Nanobody variants against histidinol-phosphate transaminase

The target is histidinol-phosphate transaminase from Amygdaloideae: MVRVGYGAFPLTIIEYLWRAKQPYNVSVAAEVSACAALENPTYLEMVKEALLQERERLYNLVKELPFLNPYPSYSNFILCEVTSGMDAKKLKEDLAKMGVMIRHYNNKELSGYVRISVGKPEHTDVLIDCLKRLS

The starting nanobody, numbered sequentially along its chain, is: QVQLVESGGGVVQPGRSLRLSCAASGFTFRDYSMGWYRQAPGKQRELVASIGATGSLTYYADSVKGRFTISRDNSKNTMYLQMNSLKPEDTAVYYCAKRLGVYSTDDSAVWGQGTQVTVSS

The two are predicted to dock like this:
């Protein structure tokens, strides 16, 4: 069973925020840097929200394709069952020829699946166009 | 229920400009690619331009490239088509459409009722 990495993503963001907010005031420059991080907590939330929004977008778009069945995800990738008689390994290989990288595992349990990483919105658009060409 | 309402069409002389607008509702607009199609009398509906979810990726049919500009404002759920240097062959009903892809010509599209553009002397 492949465990979806919930904790890794939130912990990474939390660690960044913690380090940016270091409590000791070594100098005026350090104090100004800490204030800048405190005055920009929305930056990290905006990055988090952008990633969550793009994950939801990728899921919804892939779900509309007739040969992929995506699972709900709480990590930075979406696991998809490859359906409609399409071969998951061939799908990965065909996308790679078009410059799009997804993951496929050779083990028996996951051989009918692919993993698609959540990326920038432009990368999602290109991925969807490539998938439409192969369908 | 997806709703797409086109506006901005009209009758203009060759060489003039028009700006079409498409107001969208009933879906998460910023998630989807959008497109403009047109259909002239007796002809098949054709994709004129399309735009990706963020506005970064665009496609234009060869017949309009350099003259038409597609854009979108995700904060207003609105897509636009700026049509410059209009020609009589641009005469058609123009349709706004929700799309899945940017470049695919055979895409599952939902579209509105259309707005007439007539270019004549």
């Amino acid at each position: 069973m492949v465990r979806v990495g919930y904790g890794a993503f939130p912990l990474t963001i939390i660690e960044y925020l913690w380090r940016a907010k270091q409590p000791y005031n070594v100098s005026v420059a350090a104090e100004v840097s800490a204030c800048a991080a405190l005055e920009n907590p929305t930056y990290l939330e905006m990055v988090k929200e952008a990633l969550l929004q793009e994950r939801e977008r990728l899921y919804n778009l892939v779900k509309e394709l007739p040969f992929l069945n995506p699972y709900p995800s709480y990590s930075n990738f979406i696991l998809c069952e490859v359906t409609s008689g399409m071969d998951a390994k061939k799908l990965k290989e065909d996308l790679a020829k078009m410059g799009v990288m997804i993951r496929h595992y050779n083990n028996k349990e996951l051989s009918g699946y692919v993993r698609i990483s959540v990326g920038k919105p432009e990368h999602t658009d290109v991925l969807i166009d490539c998938l439409k060409r192969l369908s | 229920q997806v709703q797409l309402v086109e506006s901005g069409g009209g009758v203009v002389q060759p060489g003039r400009s028009l700006r079409l607008s498409c107001a969208a509702s009933g879906f998460t607009f910023r998630d989807y690619s959008m497109g403009w199609y047109r259909q002239a009398p007796g002809k098949q509906r054709e994709l004129v331009a399309s735009i990706g979810a963020t506005g970064s990726l665009t496609y234009y049919a060869d017949s309009v490239k350099g003259r038409f500009t597609i854009s979108r404002d995700n904060s207003k759920n609105t897509m636009y088509l700026q049509m410059n240097s209009l020609k009589p062959e641009d005469t058609a009903v123009y349709y706004c459409a929700k799309r899945l892809g940017v470049y695919s010509t055979d895409d599952s599209a939902v579209w509105g009722q259309g707005t007439q553009v007539t270019v004549s002397s």

Every structure and binding outcome here is a prediction, with no experimental measurement behind it.

The first mutant, D31E with Y32W in CDR1, is predicted to outperform the starting design. Glu31 keeps the packing and backbone hydrogen bond that Asp31 makes with target Arg57 and adds a hydrogen bond to target Asn60, though it approaches the like charge of Glu56. Trp32 covers target Leu61 and Glu64 as the tyrosine does but loses the hydrogen bond to Glu64, while binder Leu100 gains contact with target Leu65. Neither mutation can be credited alone, and both pass into the current lead.

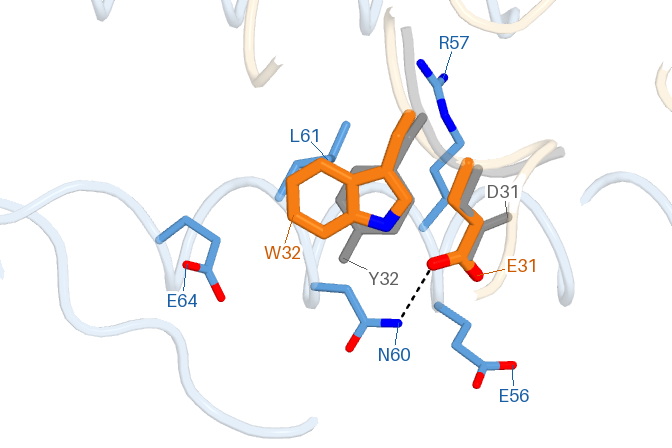
D31E and Y32W are shown with old side chains in gray, new ones in orange, and target Glu56, Arg57, Asn60, Leu61 and Glu64 in blue. In every panel, a dashed line is a polar contact in that particular model; some don't hold up in repeat predictions, and the text doesn't count them.

With R30S and L57I, the modelled interface is likely far worse than that of the current lead. In the lead, Arg30 rests against target Gln53, and Leu57 in CDR2 against target Asp125 and Val126. Shortening one side chain and moving the branch point of the other may disturb this packing, but the mutant has no reliable pose to inspect.

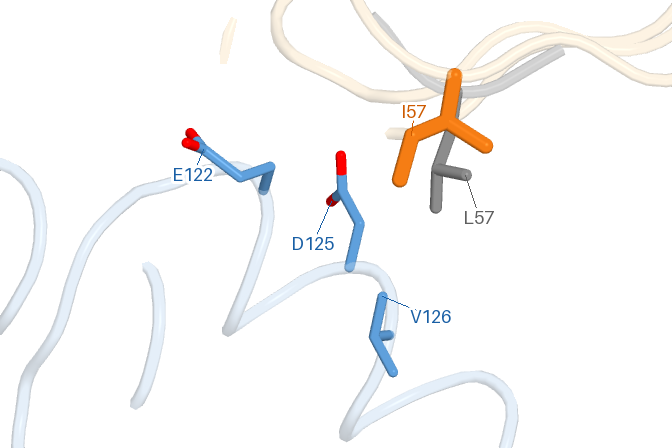
L57I is laid onto the earlier design's pose beside target Glu122, Asp125 and Val126.

In this model, E31L with W32Y appears to leave the nanobody much worse at binding. Leucine cannot reproduce the side-chain hydrogen bond from Glu31 to target Asn60, and tyrosine offers target Leu61 and Glu64 a smaller ring than tryptophan. The complex is too uncertain to show whether either difference is responsible.

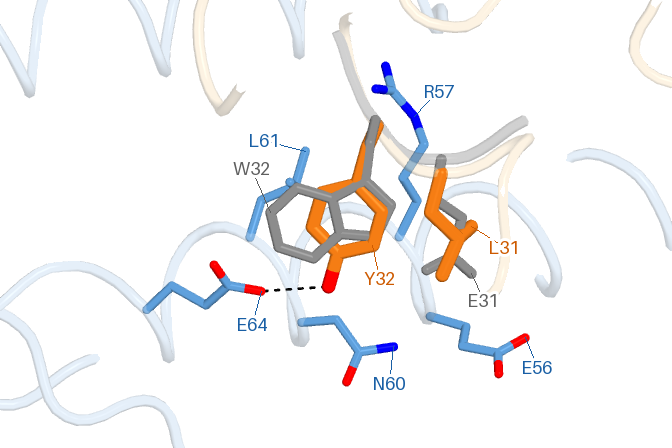
E31L and W32Y appear with target Glu56, Arg57, Asn60, Leu61 and Glu64.

Introducing A53R and G101R sharply lowers predicted affinity. In the lead, Ala53 makes a backbone hydrogen bond to target Asp125, and Gly101 in CDR3 just grazes target Ile128 and Asp129. Arginines would complement those aspartates in charge, yet no dependable pose emerges, which suggests that at least one site lacks room for a long side chain.

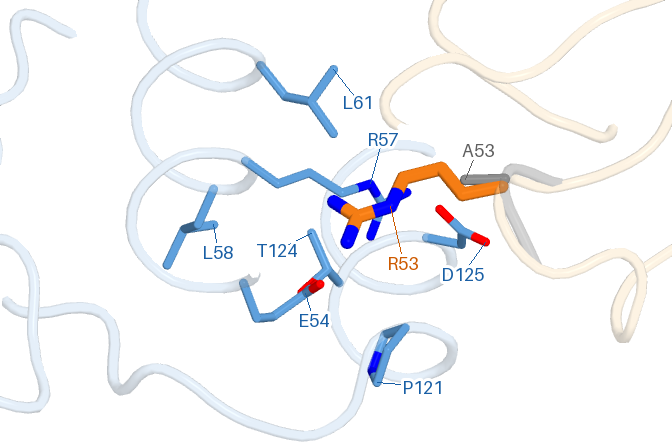
A53R is overlaid on the earlier pose among target Glu54, Arg57, Leu58, Leu61, Pro121, Thr124 and Asp125.

When introduced together, R30L and E31Q have little effect on predicted binding, and the current lead stays. Leu30 gives up the arginine's packing against target Gln53 and only brushes Arg57. Gln31 preserves the glutamate's contacts with target Arg57 and Asn60 without placing a negative charge near Glu56. A small loss and a small gain may cancel, or neither may matter much.

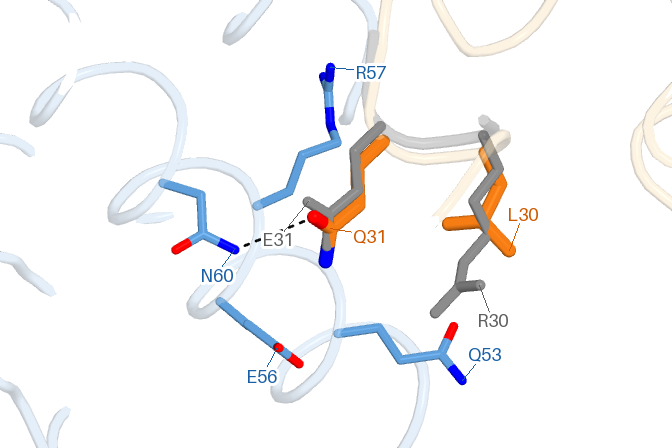
E31Q and R30L are drawn with target Gln53, Glu56, Arg57 and Asn60.

The mutant carrying A53E and Y103R is predicted to underperform the current lead by a wide margin, and it cannot be placed with confidence. Replacing Ala53 brings an acid to a position that bonds to target Asp125, so repulsion or crowding is plausible. Replacing Tyr103 removes the ring that lies against target Asp129, and either change could account for the drop.

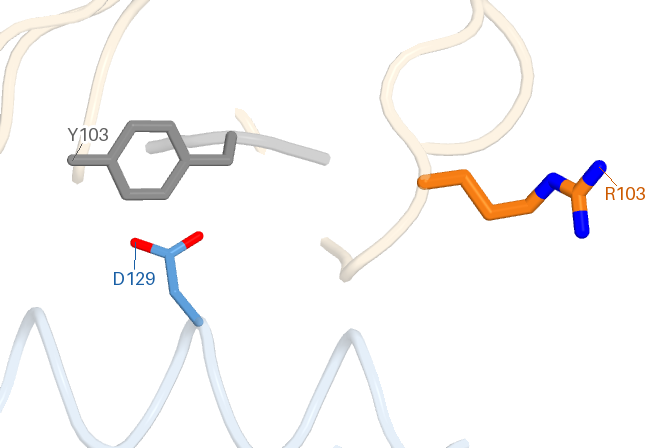
Y103R is set onto the earlier pose next to target Asp129.

The computed interface for L100W is likely much poorer than the lead's. Leu100 nestles among target Leu61, Glu64, Leu65, Ile128 and Lys132, whose nonpolar surfaces suit an aliphatic side chain. The mutant finds no convincing placement, probably because the rigid indole is too large for that space.

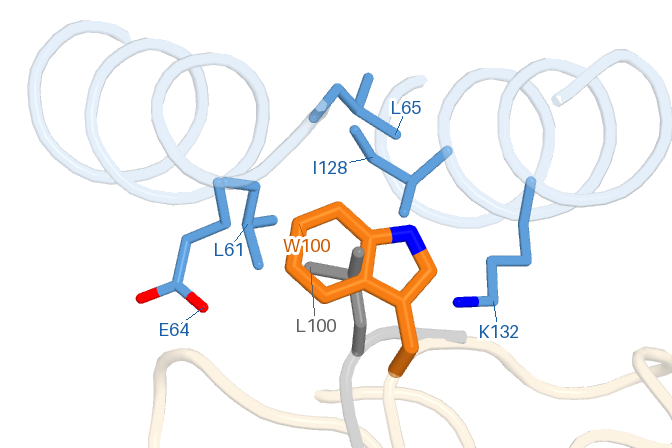
L100W is shown among target Leu61, Glu64, Leu65, Ile128 and Lys132.

Y103H appears, in the model, to make the nanobody a far weaker binder with no well-defined pose. Tyr103 both packs against target Asp129 and makes a backbone hydrogen bond to it. Histidine could in principle keep a backbone bond, so this single mutation points to the larger tyrosine side chain as an important support for CDR3.

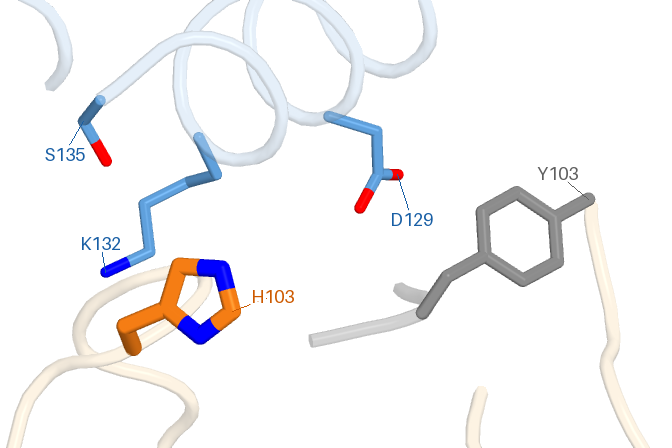
Y103H is superimposed on the earlier pose with target Asp129, Lys132 and Ser135.

Introducing W32Y and G52S raises predicted affinity, and the mutant becomes the current lead. Tyr32 keeps the packing against target Leu61 and Glu64 and recovers the hydrogen bond to Glu64. Where Gly52 hardly reaches target Asp125, Ser52 packs against it and hydrogen-bonds to it. Binder Thr54 also gains backbone and side-chain hydrogen bonds to Asp125, plus contact with target Glu122. Small hydroxyl donors suit a carboxylate well, although this pair does not separate the two mutations' contributions.

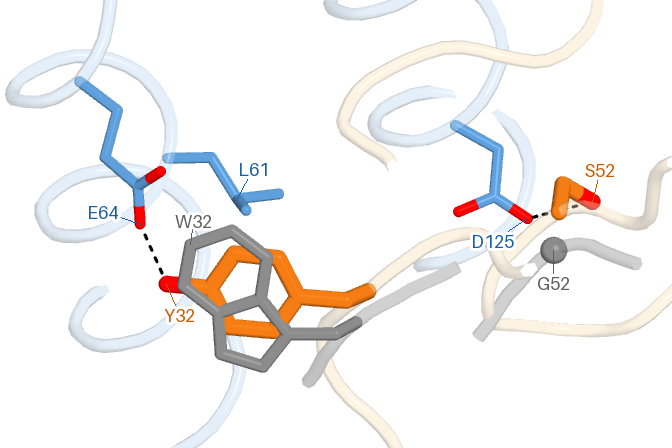
W32Y and G52S appear beside target Leu61, Glu64 and Asp125.

When placed in this new lead, Y32A and Y103L severely impair modelled binding. Alanine removes the ring and hydroxyl with which Tyr32 engages target Leu61 and Glu64, while leucine replaces a ring lying against target Asp129 and Arg133. Lost aromatic packing is a reasonable explanation, though there is no trustworthy structure to confirm it.

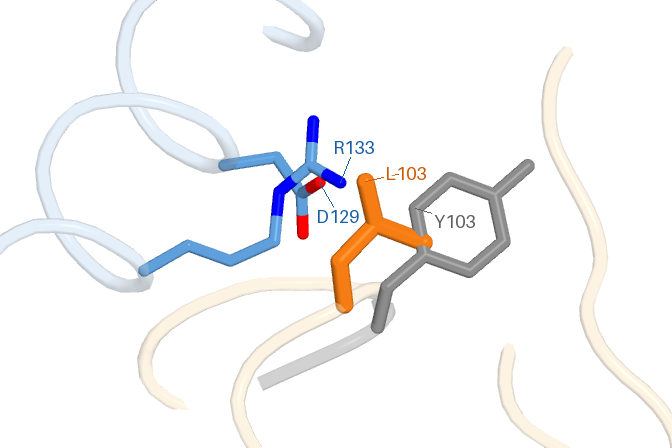
Y103L is laid onto the earlier pose near target Asp129 and Arg133.

E31I is predicted to outperform the current lead and is carried forward. Ile31 retains the backbone hydrogen bond and packing with target Arg57 and now reaches target Leu61. The hydrogen bond to target Asn60 disappears, as does one between binder Arg30 and target Gln53. Nonpolar contact with Leu61, perhaps helped by removing a charge from beside an acidic surface, seems to outweigh those losses.

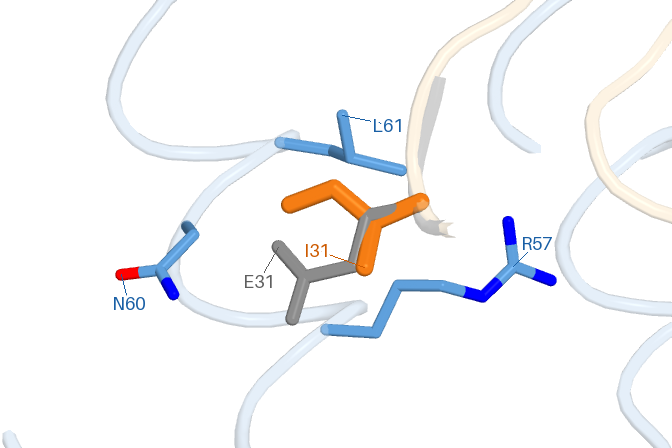
E31I is drawn with target Arg57, Asn60 and Leu61.

For R30Q with L57V, the predicted interface is likely far inferior to the lead's, and the binder's placement is uncertain. Both mutations shorten side chains that touch the target, Arg30 at Gln53 and Leu57 at Asp125 and Val126. Since an earlier mutant tolerates losing Arg30, suspicion falls on the beta-branched residue at 57, but that change is not tested alone.

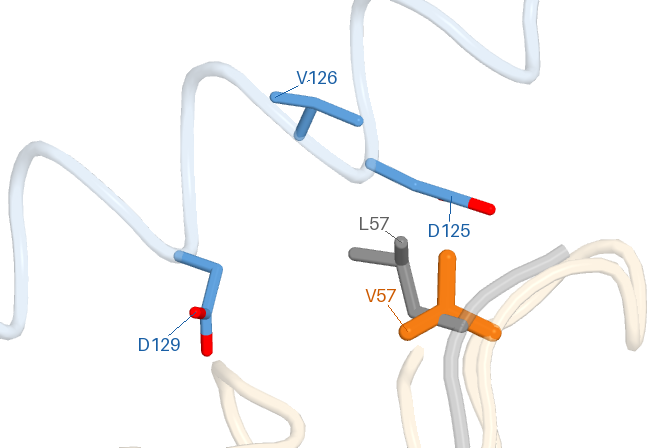
L57V is shown next to target Asp125, Val126 and Asp129.

In this model, T54K appears to leave the binder much less able to bind, with no reliable pose. Thr54 fits against target Pro121, Glu122 and Asp125 and hydrogen-bonds to the aspartate through both backbone and side chain. Lysine brings a complementary charge, but its long chain presumably cannot replace a compact hydroxyl group at such close range.

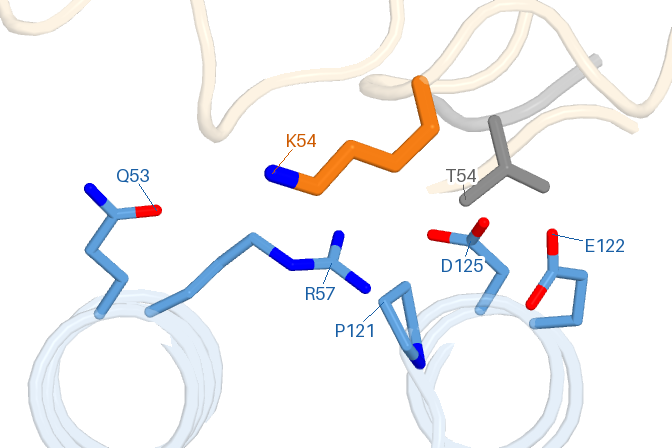
T54K appears among target Gln53, Arg57, Pro121, Glu122 and Asp125.

Introducing I31L and S104T lowers the expected affinity. Leu31 holds on to target Arg57 but loses the isoleucine's contact with Leu61. Thr104 keeps the serine's packing against target Lys132 and adds Arg133, while binder Leu100 loses contact with Lys132. The lost packing may matter more than the gain, though the cost cannot be assigned to either mutation.

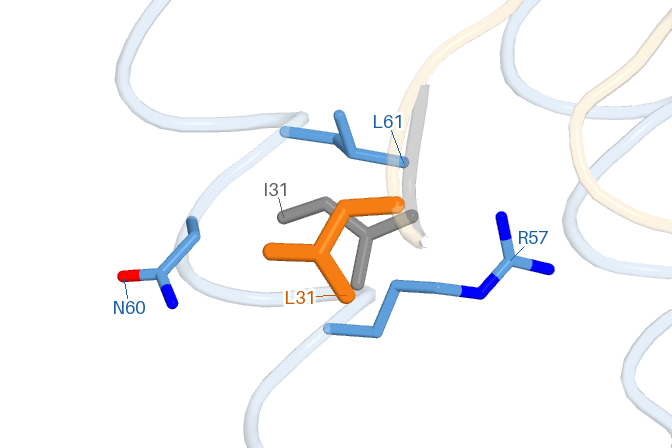
I31L is drawn beside target Arg57, Asn60 and Leu61.

When introduced alone, S52G greatly impairs predicted binding. Glycine loses the serine's hydrogen bond and nearly all its contact with target Asp125, and binder Thr54 loses its hydrogen bonds to Asp125 and its packing against Glu122. New contacts from binder Ile31, Ala53 and Ser56 to target Asn60, Arg57 and Glu122, respectively, do not compensate. This isolates the value of Ser52, which seems both to engage Asp125 and to position Thr54.

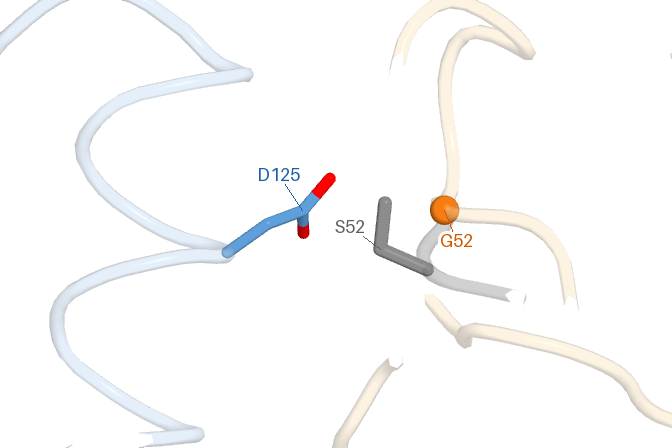
S52G is shown with target Asp125.

The S52N and S104Y mutant is computed to fall far short of the current lead. Asn52 still packs against and hydrogen-bonds to target Asp125, and Tyr104 keeps target Lys132 while adding Arg133 and a backbone hydrogen bond to Asp129. Binder Ser56 and Leu57 also gain contacts with target Glu122. Thr54, however, loses the same interactions as with Gly52, suggesting that a bond from position 52 is insufficient unless Thr54 stays engaged. A cost from Tyr104 cannot be excluded.

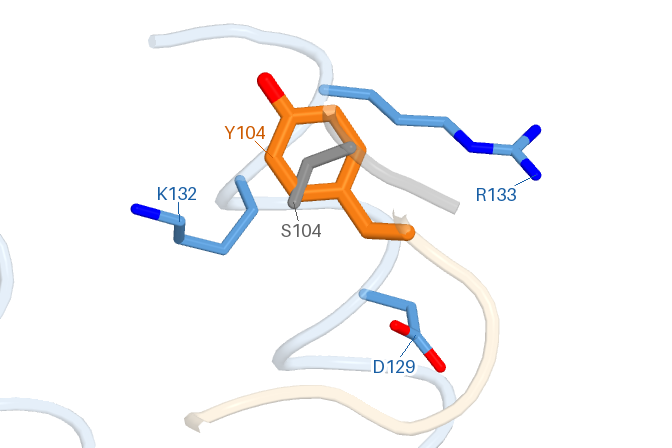
S104Y appears with target Asp129, Lys132 and Arg133.

With Y32N and S52G, the modelled interface is likely much worse than the lead's, and no credible pose results. Asparagine lacks the ring that Tyr32 lays against target Leu61 and Glu64, and glycine lacks the hydroxyl that bonds to target Asp125. Because S52G is already very costly alone, the share due to Y32N is unknown.

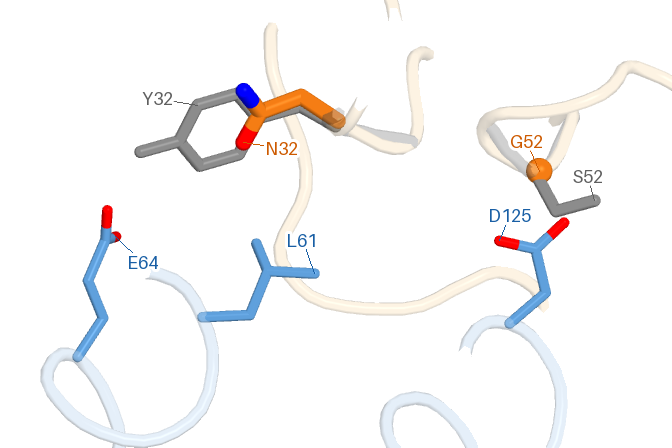
Y32N and S52G are overlaid on the earlier pose with target Leu61, Glu64 and Asp125.

The best design overall is the lead produced by E31I. It differs from the start by D31I and G52S, has a confidently modelled interface and is predicted to bind far better. Its sequence is: QVQLVESGGGVVQPGRSLRLSCAASGFTFRIYSMGWYRQAPGKQRELVASISATGSLTYYADSVKGRFTISRDNSKNTMYLQMNSLKPEDTAVYYCAKRLGVYSTDDSAVWGQGTQVTVSS

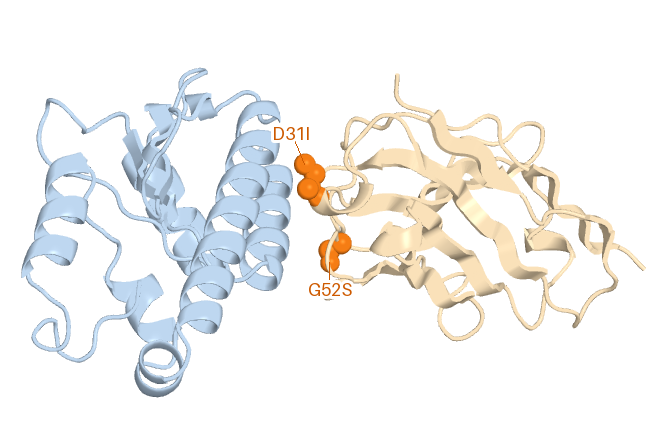
The whole final complex shows the target in pale blue and the binder in pale orange, with side chains that differ from the start as orange spheres.

The predictions favor a binder that meets target Asp125 with small hydroxyl side chains in CDR2: Ser52 and Thr54, each supported by a single mutation, alongside Ser56. In CDR1 they favor isoleucine at 31 against target Arg57 and Leu61, and an aromatic ring at 32 over target Leu61 and Glu64. In CDR3 they favor keeping Leu100 against target Glu64 and Lys132, and Tyr103 against target Asp129, which takes backbone hydrogen bonds from binder Val102 and Tyr103. Evidence from paired mutations also supports keeping Leu57 and the small residues at 53, 101 and 104, while Arg30 looks more open to change.

The predictions disfavor tryptophan at 100, histidine at 103, glycine at 52 and, less certainly, beta-branching at 57. Although this helical face of the target is rich in acids, every mutant that adds arginine or lysine is predicted to bind far worse, so close fit and well-placed hydrogen bonds appear to be a better guide than opposite charge.